# Reshaping a helical minibinder against an LprI domain protein

The target was a lysozyme inhibitor LprI N-terminal domain-containing protein from Rhodobacterales, possibly represented here by just one domain.

Target sequence: MKTIIQATGLALMLPSASWAVSTDLVGQFATCTGRLSAQMEFQWLLGDDTAERTEAERATMIALLETVTPPDRRRDALARRIEAKHAQTRLLTRATFNDNAADADWAADRAALEIGSCRALILS

Starting minibinder, 67 residues: MRKLTARQRARLRRYRRAVRRGYRAYRRAYRALRAADDDPDDIEALEEELAEFLVSLDWMDELLGED

The site lay mostly on the target's helices. At one end were the hydrophobic F42, W44 and L45, beside a loop carrying F97 and D99. The middle held S37, E41 and the basic R58, R81 and K85, while E66, R74, R75 and L78 formed the far edge. The binder met this surface with an N-terminal loop and two helices.

All structures and binding effects described here came from computation rather than measurement. Each round mutated the running best, at first the starting design, and only improvements were carried forward.

## The two ends of the site

Round 1 tested D41P in binder helix 2, where the aspartate formed a salt bridge with target R74. According to the prediction, the variant bound about as well as the running best, which stayed in place. Proline made no steady target contact, suggesting that this outlying bridge contributed little.

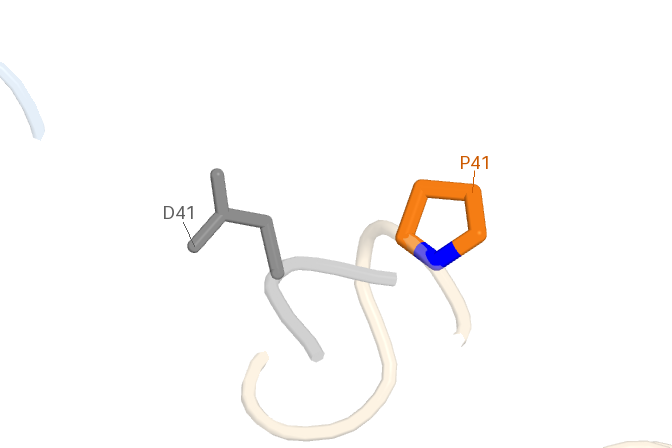
D41P, with the old binder laid onto the new pose and no target residue near enough to draw; close-ups show old side chains in gray, new ones in orange and target residues in blue. Only one of the repeated predictions is pictured each time, with dashes for its possible hydrogen bonds; the description keeps to bonds found in a majority of the models.

Round 2 introduced L12W in helix 1, replacing a leucine that rested against target L45. The computed outcome was a loss of binding. Tryptophan reached target F42, L45 and F97, but binder Q8 and R11 lost packing, and the hydrogen bond from binder W59 moved from target T93 to H86. The large ring probably crowded its neighbors.

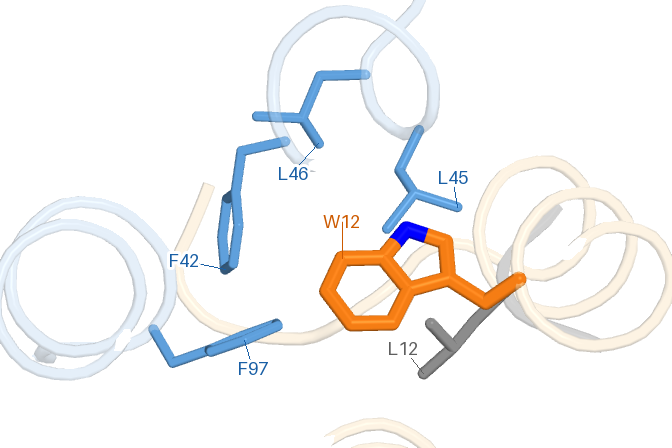
L12W among target F42, L45, L46 and F97.

## The basic center

Round 3 combined Q8K, E52P and V55G. Binder Q8 lay against target F97, and V55 against target I82, K85 and H86. Binder E52 hydrogen-bonded to target S37 and formed salt bridges with R58, R81 and K85. Carrying these mutations, the binder was expected to attach far less firmly. No reliable pose emerged. Proline and glycine both tend to destabilize helices, so damage to helix 2 may have compounded the lost charge.

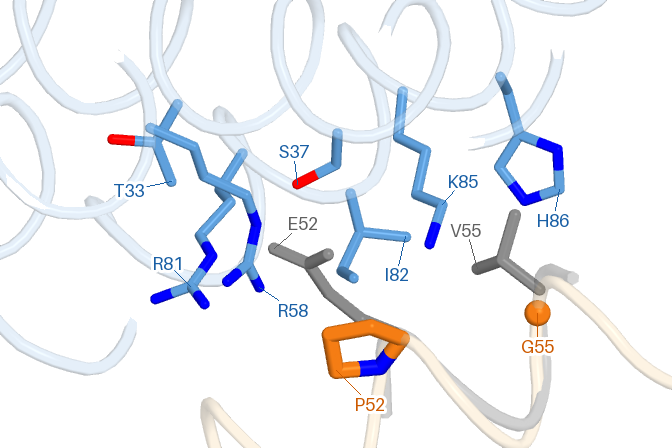
E52P and V55G laid onto the earlier design's pose, near target S37, R58, R81, I82, K85 and H86.

Round 4 made R11V, E52Q and L63W. Binder R11 hydrogen-bonded to the backbone of target W44 and L45, E52 engaged the basic center, and L63 touched target F97. This binder was a far weaker predicted hit than the running best. It could not be placed with confidence. Glutamine has glutamate's reach without its charge, a plausible cause, although either accompanying mutation could also have mattered.

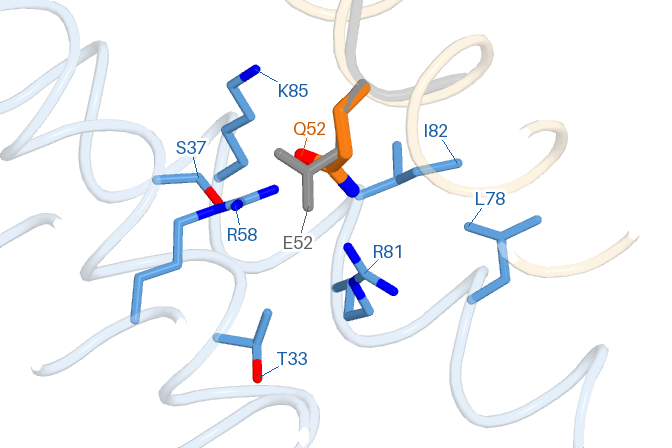
E52Q with target S37, R58, R81 and K85.

Round 5 tried E49D, shortening a helix 2 glutamate that bridged to target R58 and R81. In the model, this made the binder bind worse. Aspartate only grazed target R81. With the charge unchanged, the likely problem was reach: a side chain shorter by one methylene no longer paired with the arginines.

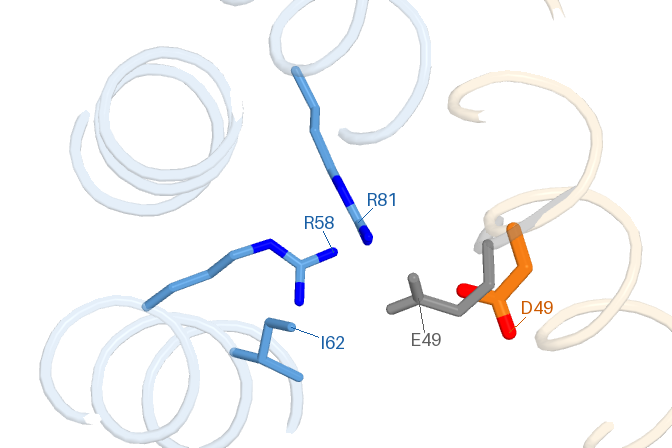
E49D beside target R58, I62 and R81.

## The F97 loop and the middle of the site

Round 6 made Q8E in helix 1, where glutamine lay against target F97. The predicted binding verdict was favorable, and E8 entered the running best. Glutamate kept that packing, while binder R2 gained a hydrogen bond to the backbone of target T96. E8 formed no salt bridge with the target, so its benefit may have been indirect, perhaps through positioning the binder's N-terminal loop.

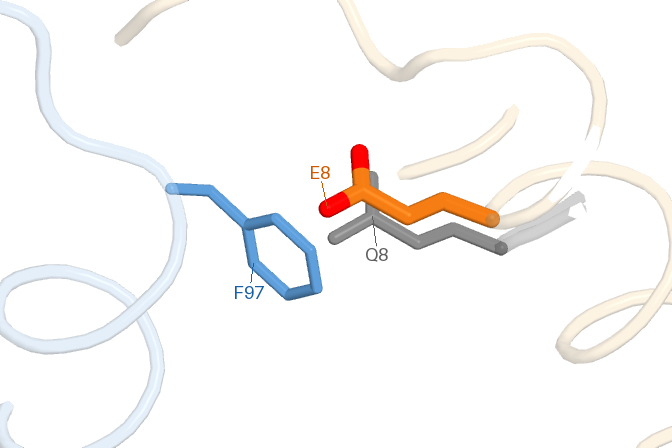
Q8E next to target F97.

Round 7 combined R11W, E44D and E52H. Binder R11 contacted target L45, E44 paired with target R74, and E52 bridged the basic center. The prediction had this variant binding far worse than the running best. The pose shifted, with W11 against target W44 and L45 and D44 paired with target R75. Histidine hydrogen-bonded to target K85 but made no salt bridges, and binder E49 lost its bridge to target R58. A weakened central charge network was a likely contributor.

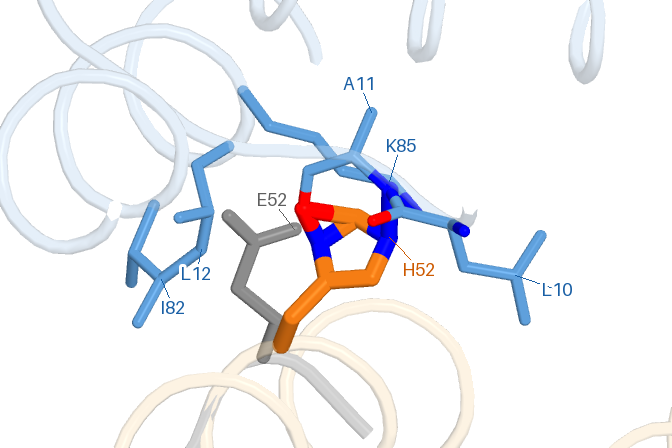
E52H near target I82 and K85, with the old binder laid onto the new pose.

Round 8 introduced M1V, R2Q and A51Y. Binder M1 touched target T93 and F97, R2 hydrogen-bonded to the backbone of target T96 and F97, and A51 met target I82. The modelled outcome was a loss of binding. The binder's loop changed register: V1 formed a backbone bond with target D99, Q2 lay against target T93 and F97, and K3 took over the bond to F97. Tyrosine met target L78 instead of I82. Either rearrangement could have carried the cost.

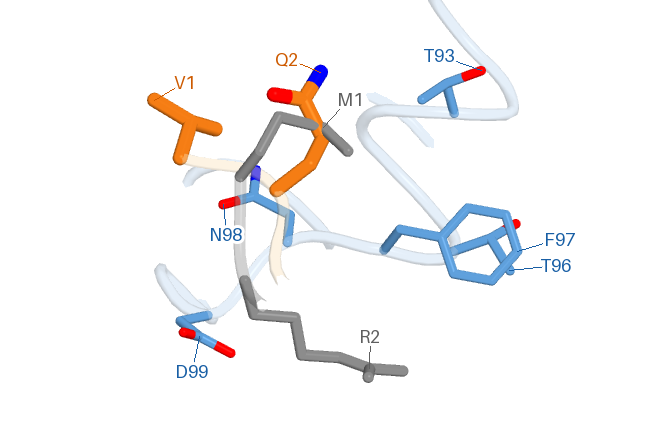
M1V and R2Q with target T93, T96, F97, N98 and D99.

## Along the face of helix 2

Round 9 made L33A, D41A, A45R and E48A. Binder L33 and A45 had no steady target partners, D41 paired with target R74, and E48 touched target L78 and bridged to R81. With these changes, the binder was predicted to attach more firmly, and all four were carried forward. R45 formed a salt bridge with target E66, A48 only brushed target L78 and R81, and A33 and A41 made no lasting contact. The new charge pair may have outweighed those surrendered, but no mutation was tested alone.

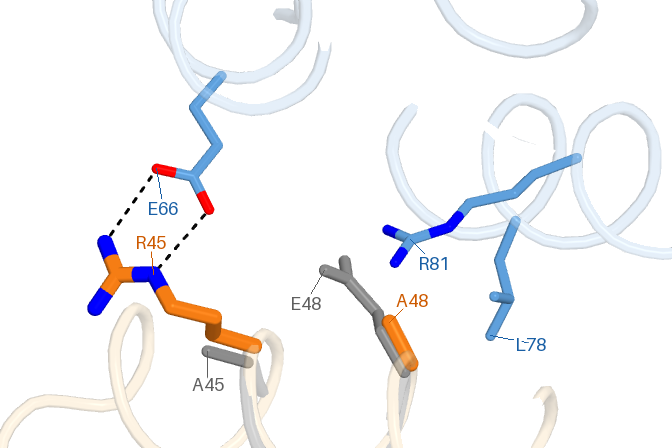
E48A and A45R with target E66, L78 and R81.

Round 10 tested S56G, removing a hydroxyl that hydrogen-bonded to target E41 and K85. The variant was computed to be a comparable hit to the running best and was not kept. Glycine scarcely reached target E41. The serine's bonds apparently added little, as can happen when water offers equally good partners.

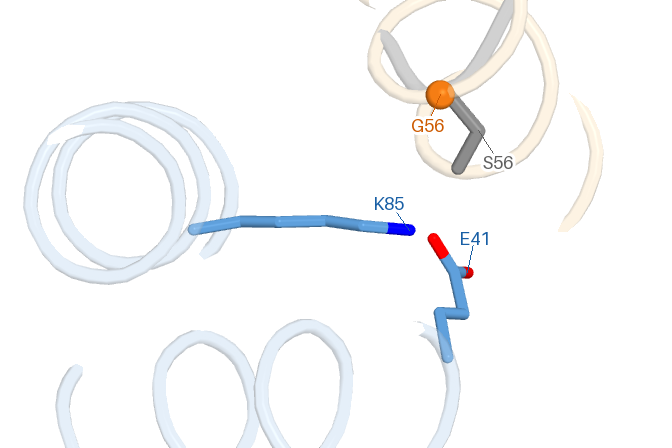
S56G beside target E41 and K85.

Round 11 combined Y15N, R45M and E52D. Binder Y15 lay against target E41 and L45, R45 paired with target E66, and E52 bridged the basic center while sitting near the like-charged target E41. In the model, the set made no real difference to binding, so the running best stood. N15 still touched target L45, and M45 only skimmed target E66. Aspartate preserved the central salt bridges and the bond to target S37 without the close approach to E41. Charge therefore seemed more important than length at binder position 52, though gains and losses within the set could have cancelled.

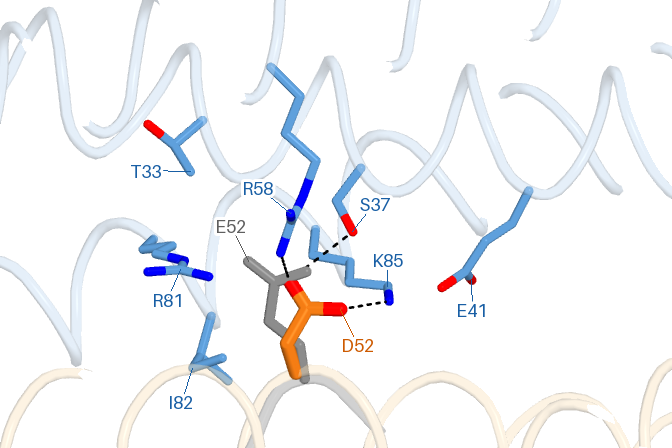
E52D among target S37, E41, R58, R81 and K85.

Round 12 made R2A, A48D and E52A. Binder R2 ran along target T96 to D99, A48 sat just within reach of target L78 and R81, and E52 occupied the basic center. The computed verdict on binding was strongly unfavorable. There was no dependable pose to inspect, but stripping side chains from both the loop contact and the center probably removed too much support.

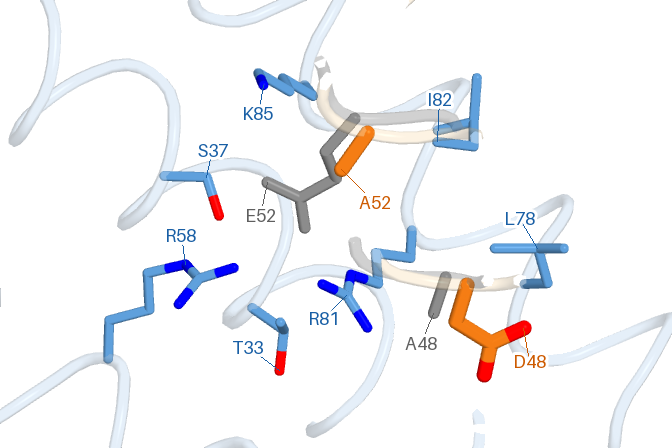
E52A and A48D with target S37, R58, L78, R81 and K85.

## The hydrophobic surface from I82 to F97

Round 13 introduced E8K, A41L and A51V. Binder E8 touched target F97, A41 had no steady partner, and A51 met target I82. According to the prediction, this variant bound far worse than the running best. Valine kept the contact with target I82, L41 grazed target R74, and K8 hardly reached target T96 and F97. Binder R2 lost its backbone bond to target F97 and its packing with D99. Reversing the charge at position 8 may have unsettled the binder's loop, consistent with round 6.

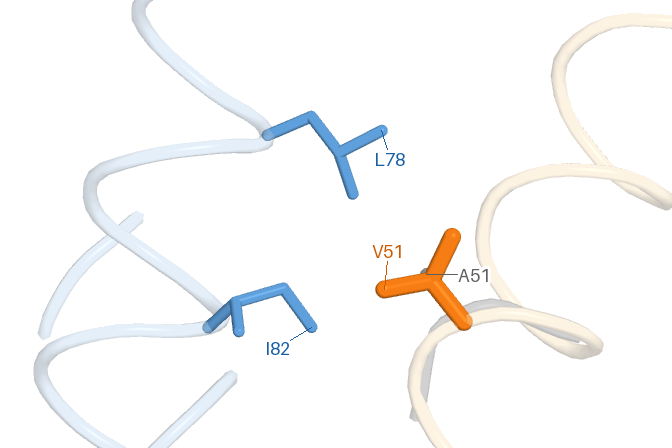
A51V beside target L78 and I82.

Round 14 tried L4F in the binder's N-terminal loop, where leucine leaned on target F97. The predicted outcome was no real change in binding, and leucine stayed. Phenylalanine also met F97, while binder E8 lost that contact and R2 lost its packing with target D99. The aromatic ring seemed to redistribute contacts without a net benefit.

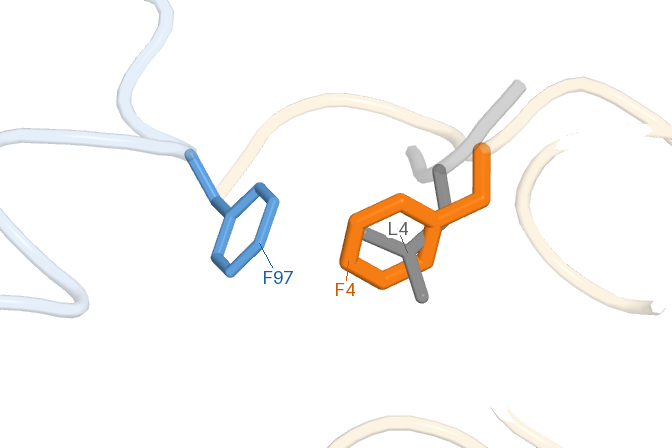
L4F next to target F97.

Round 15 combined E8L, A48D and W59I. Binder E8 touched target F97, A48 brushed target L78 and R81, and W59 lay across target F42, L45 and T89 while hydrogen-bonding to T93. So mutated, the binder was expected to attach much less firmly. The pose shifted, and although L8 still met target F97, binder R2 lost its hold on that residue. I59 reached only target H86 and T89. D48 gained salt bridges to target R74 and R81, but these apparently could not offset losing tryptophan's broad ring and the loop contacts.

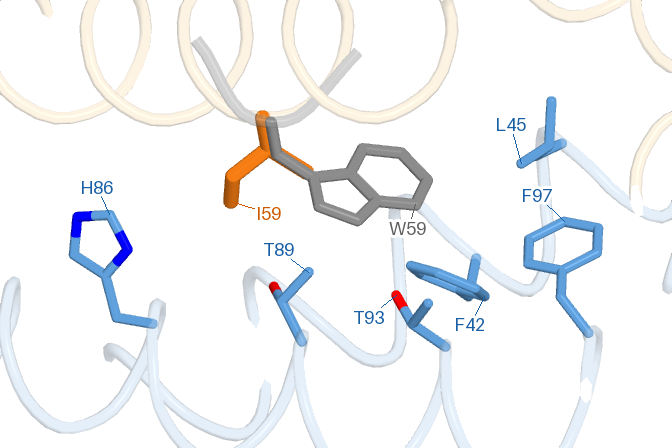
W59I among target F42, L45, H86, T89, T93 and F97.

## The flanks around L45 and L78

Round 16 made Y15L, E44F and D67S. Binder Y15 touched target E41 and L45, E44 paired with target R74, and the terminal D67 had no steady contact. The result was a stronger predicted hit and became the running best. L15 settled against target W44 and L45, and F44 against target R74, R75 and L78. Binder E47 gained a salt bridge to target R75, while A48 and A51 closed onto target L78. Arginine offers a ring both a hydrocarbon stem and a flat head to lie against, so better packing on either flank could explain the gain.

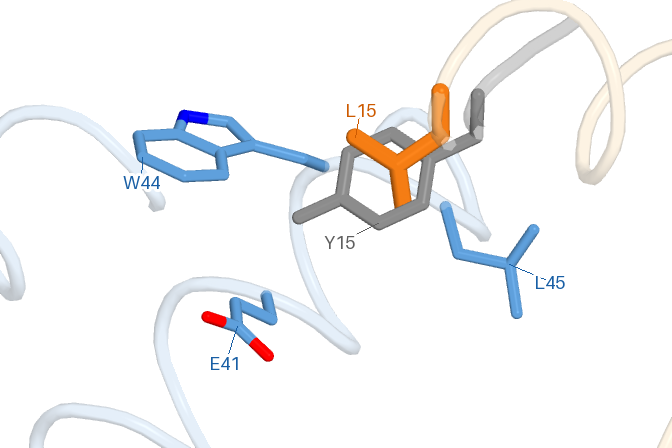
Y15L with target E41, W44 and L45.

Round 17 introduced A10R, A48Q and L54E. Of these binder residues, only A48 steadily touched the target, at L78. The mutations left modelled binding about the same and were not retained. Glutamine kept that packing and hydrogen-bonded to target R81, but binder A51 lost contact with target L78, perhaps an even trade. R10 and E54 found no steady partners, which probably explained why their charges were tolerated.

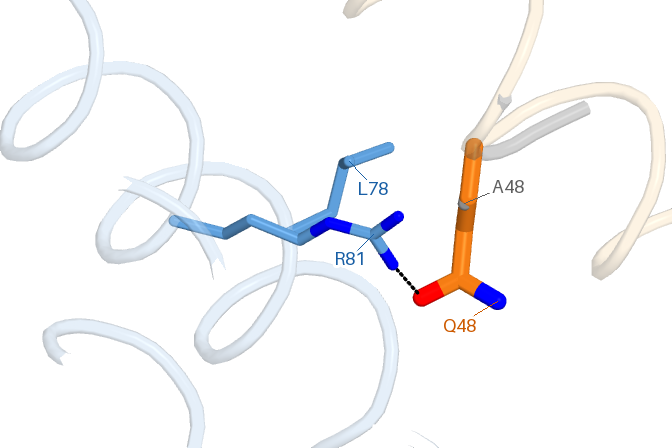
A48Q beside target L78 and R81.

Round 18 combined R2A, R11T, R45K and A51I. Binder R2 held the target's F97 loop, R11 bonded to the backbone of target W44 and L45, R45 paired with target E66, and A51 touched target L78 and I82. The predicted verdict on binding was unfavorable. Lysine preserved the salt bridge, but A2 kept only its backbone bond to target F97, and T11 only its packing with target L45. I51 met just target I82, and binder V55 lost target H86. The missing arginine contacts at positions 2 and 11 were plausible causes, as was the added bulk at 51.

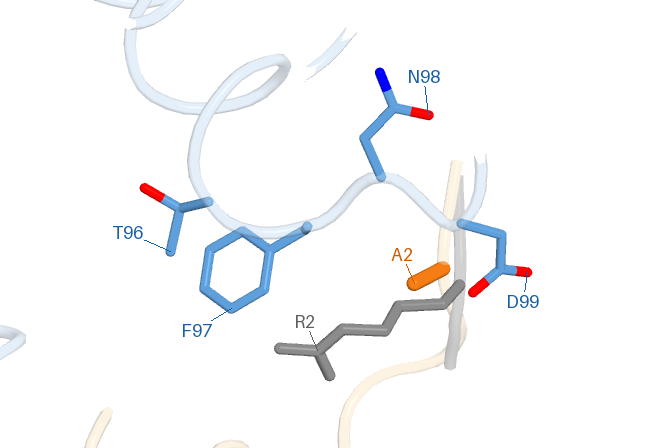
R2A with target T96, F97, N98 and D99.

Round 19 made L4Y, A48W and L63I. Both binder leucines rested on target F97, and A48 on target L78. By the prediction, the variant bound far worse than the running best. Y4 still met target F97, and W48 spread over target L65, R74, A77, L78 and R81. However, I63 had no steady contact, and binder L15 lost target L45. Tryptophan may have propped helix 2 away from the site, though the contacts alone did not explain so large a drop.

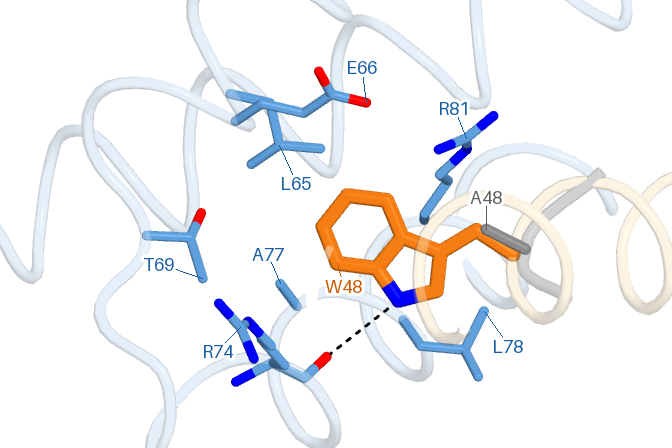
A48W among target L65, R74, A77, L78 and R81.

## The whole interface

The best design overall came from round 16 and carried Q8E, Y15L, L33A, D41A, E44F, A45R, E48A and D67S. Its interface was modelled with confidence, and it was predicted to bind far better than the starting design.

Final sequence: MRKLTARERARLRRLRRAVRRGYRAYRRAYRAARAADDDPADIFRLEAELAEFLVSLDWMDELLGES

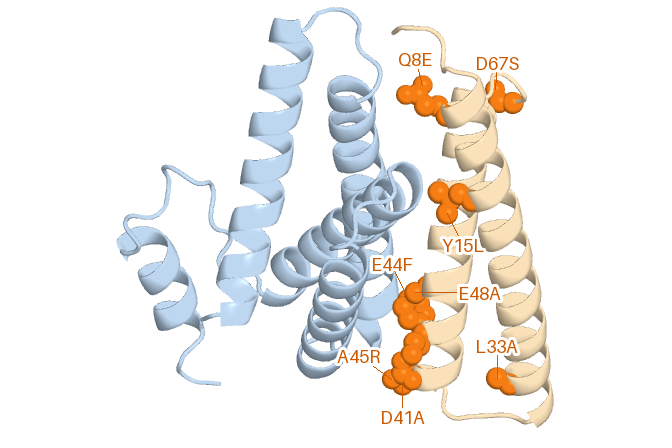
The final complex, with the target in pale blue, the binder in pale orange and side chains that differ from the start as orange spheres.

At the center, the predictions favored acidic binder residues facing target R58, R81 and K85. Binder position 49 did better with glutamate's full length. Position 52 accepted glutamate or aspartate, and every variant without an acid there fared far worse, although each also carried other mutations.

Around that center, the predictions favored closely fitted hydrophobic side chains: binder L12, L15 and W59 at the target's L45 patch, binder L4 and L63 on target F97, and binder V55 against target I82. Arginines at binder positions 2 and 11 supplied hydrogen bonds to the target backbone, and glutamate at 8 was the only gain traced to a single mutation. At the far edge, the preferred combination placed binder F44 over target R74, R75 and L78, binder R45 opposite target E66, and alanines at 48 and 51, with glutamine tolerated at 48. The polar contacts of binder D41 and S56 appeared dispensable.

The predictions argued directly against tryptophan at binder position 12 and aspartate at 49. With less certainty, because the mutations came in groups, they discouraged lysine at 8, replacing R2, R11 or W59, aspartate or tryptophan at 48, larger residues at 51, and helix breakers at 52 and 55. They favored leaving the central charges and the packing on both flanks intact over adding bulk to reach more of the target.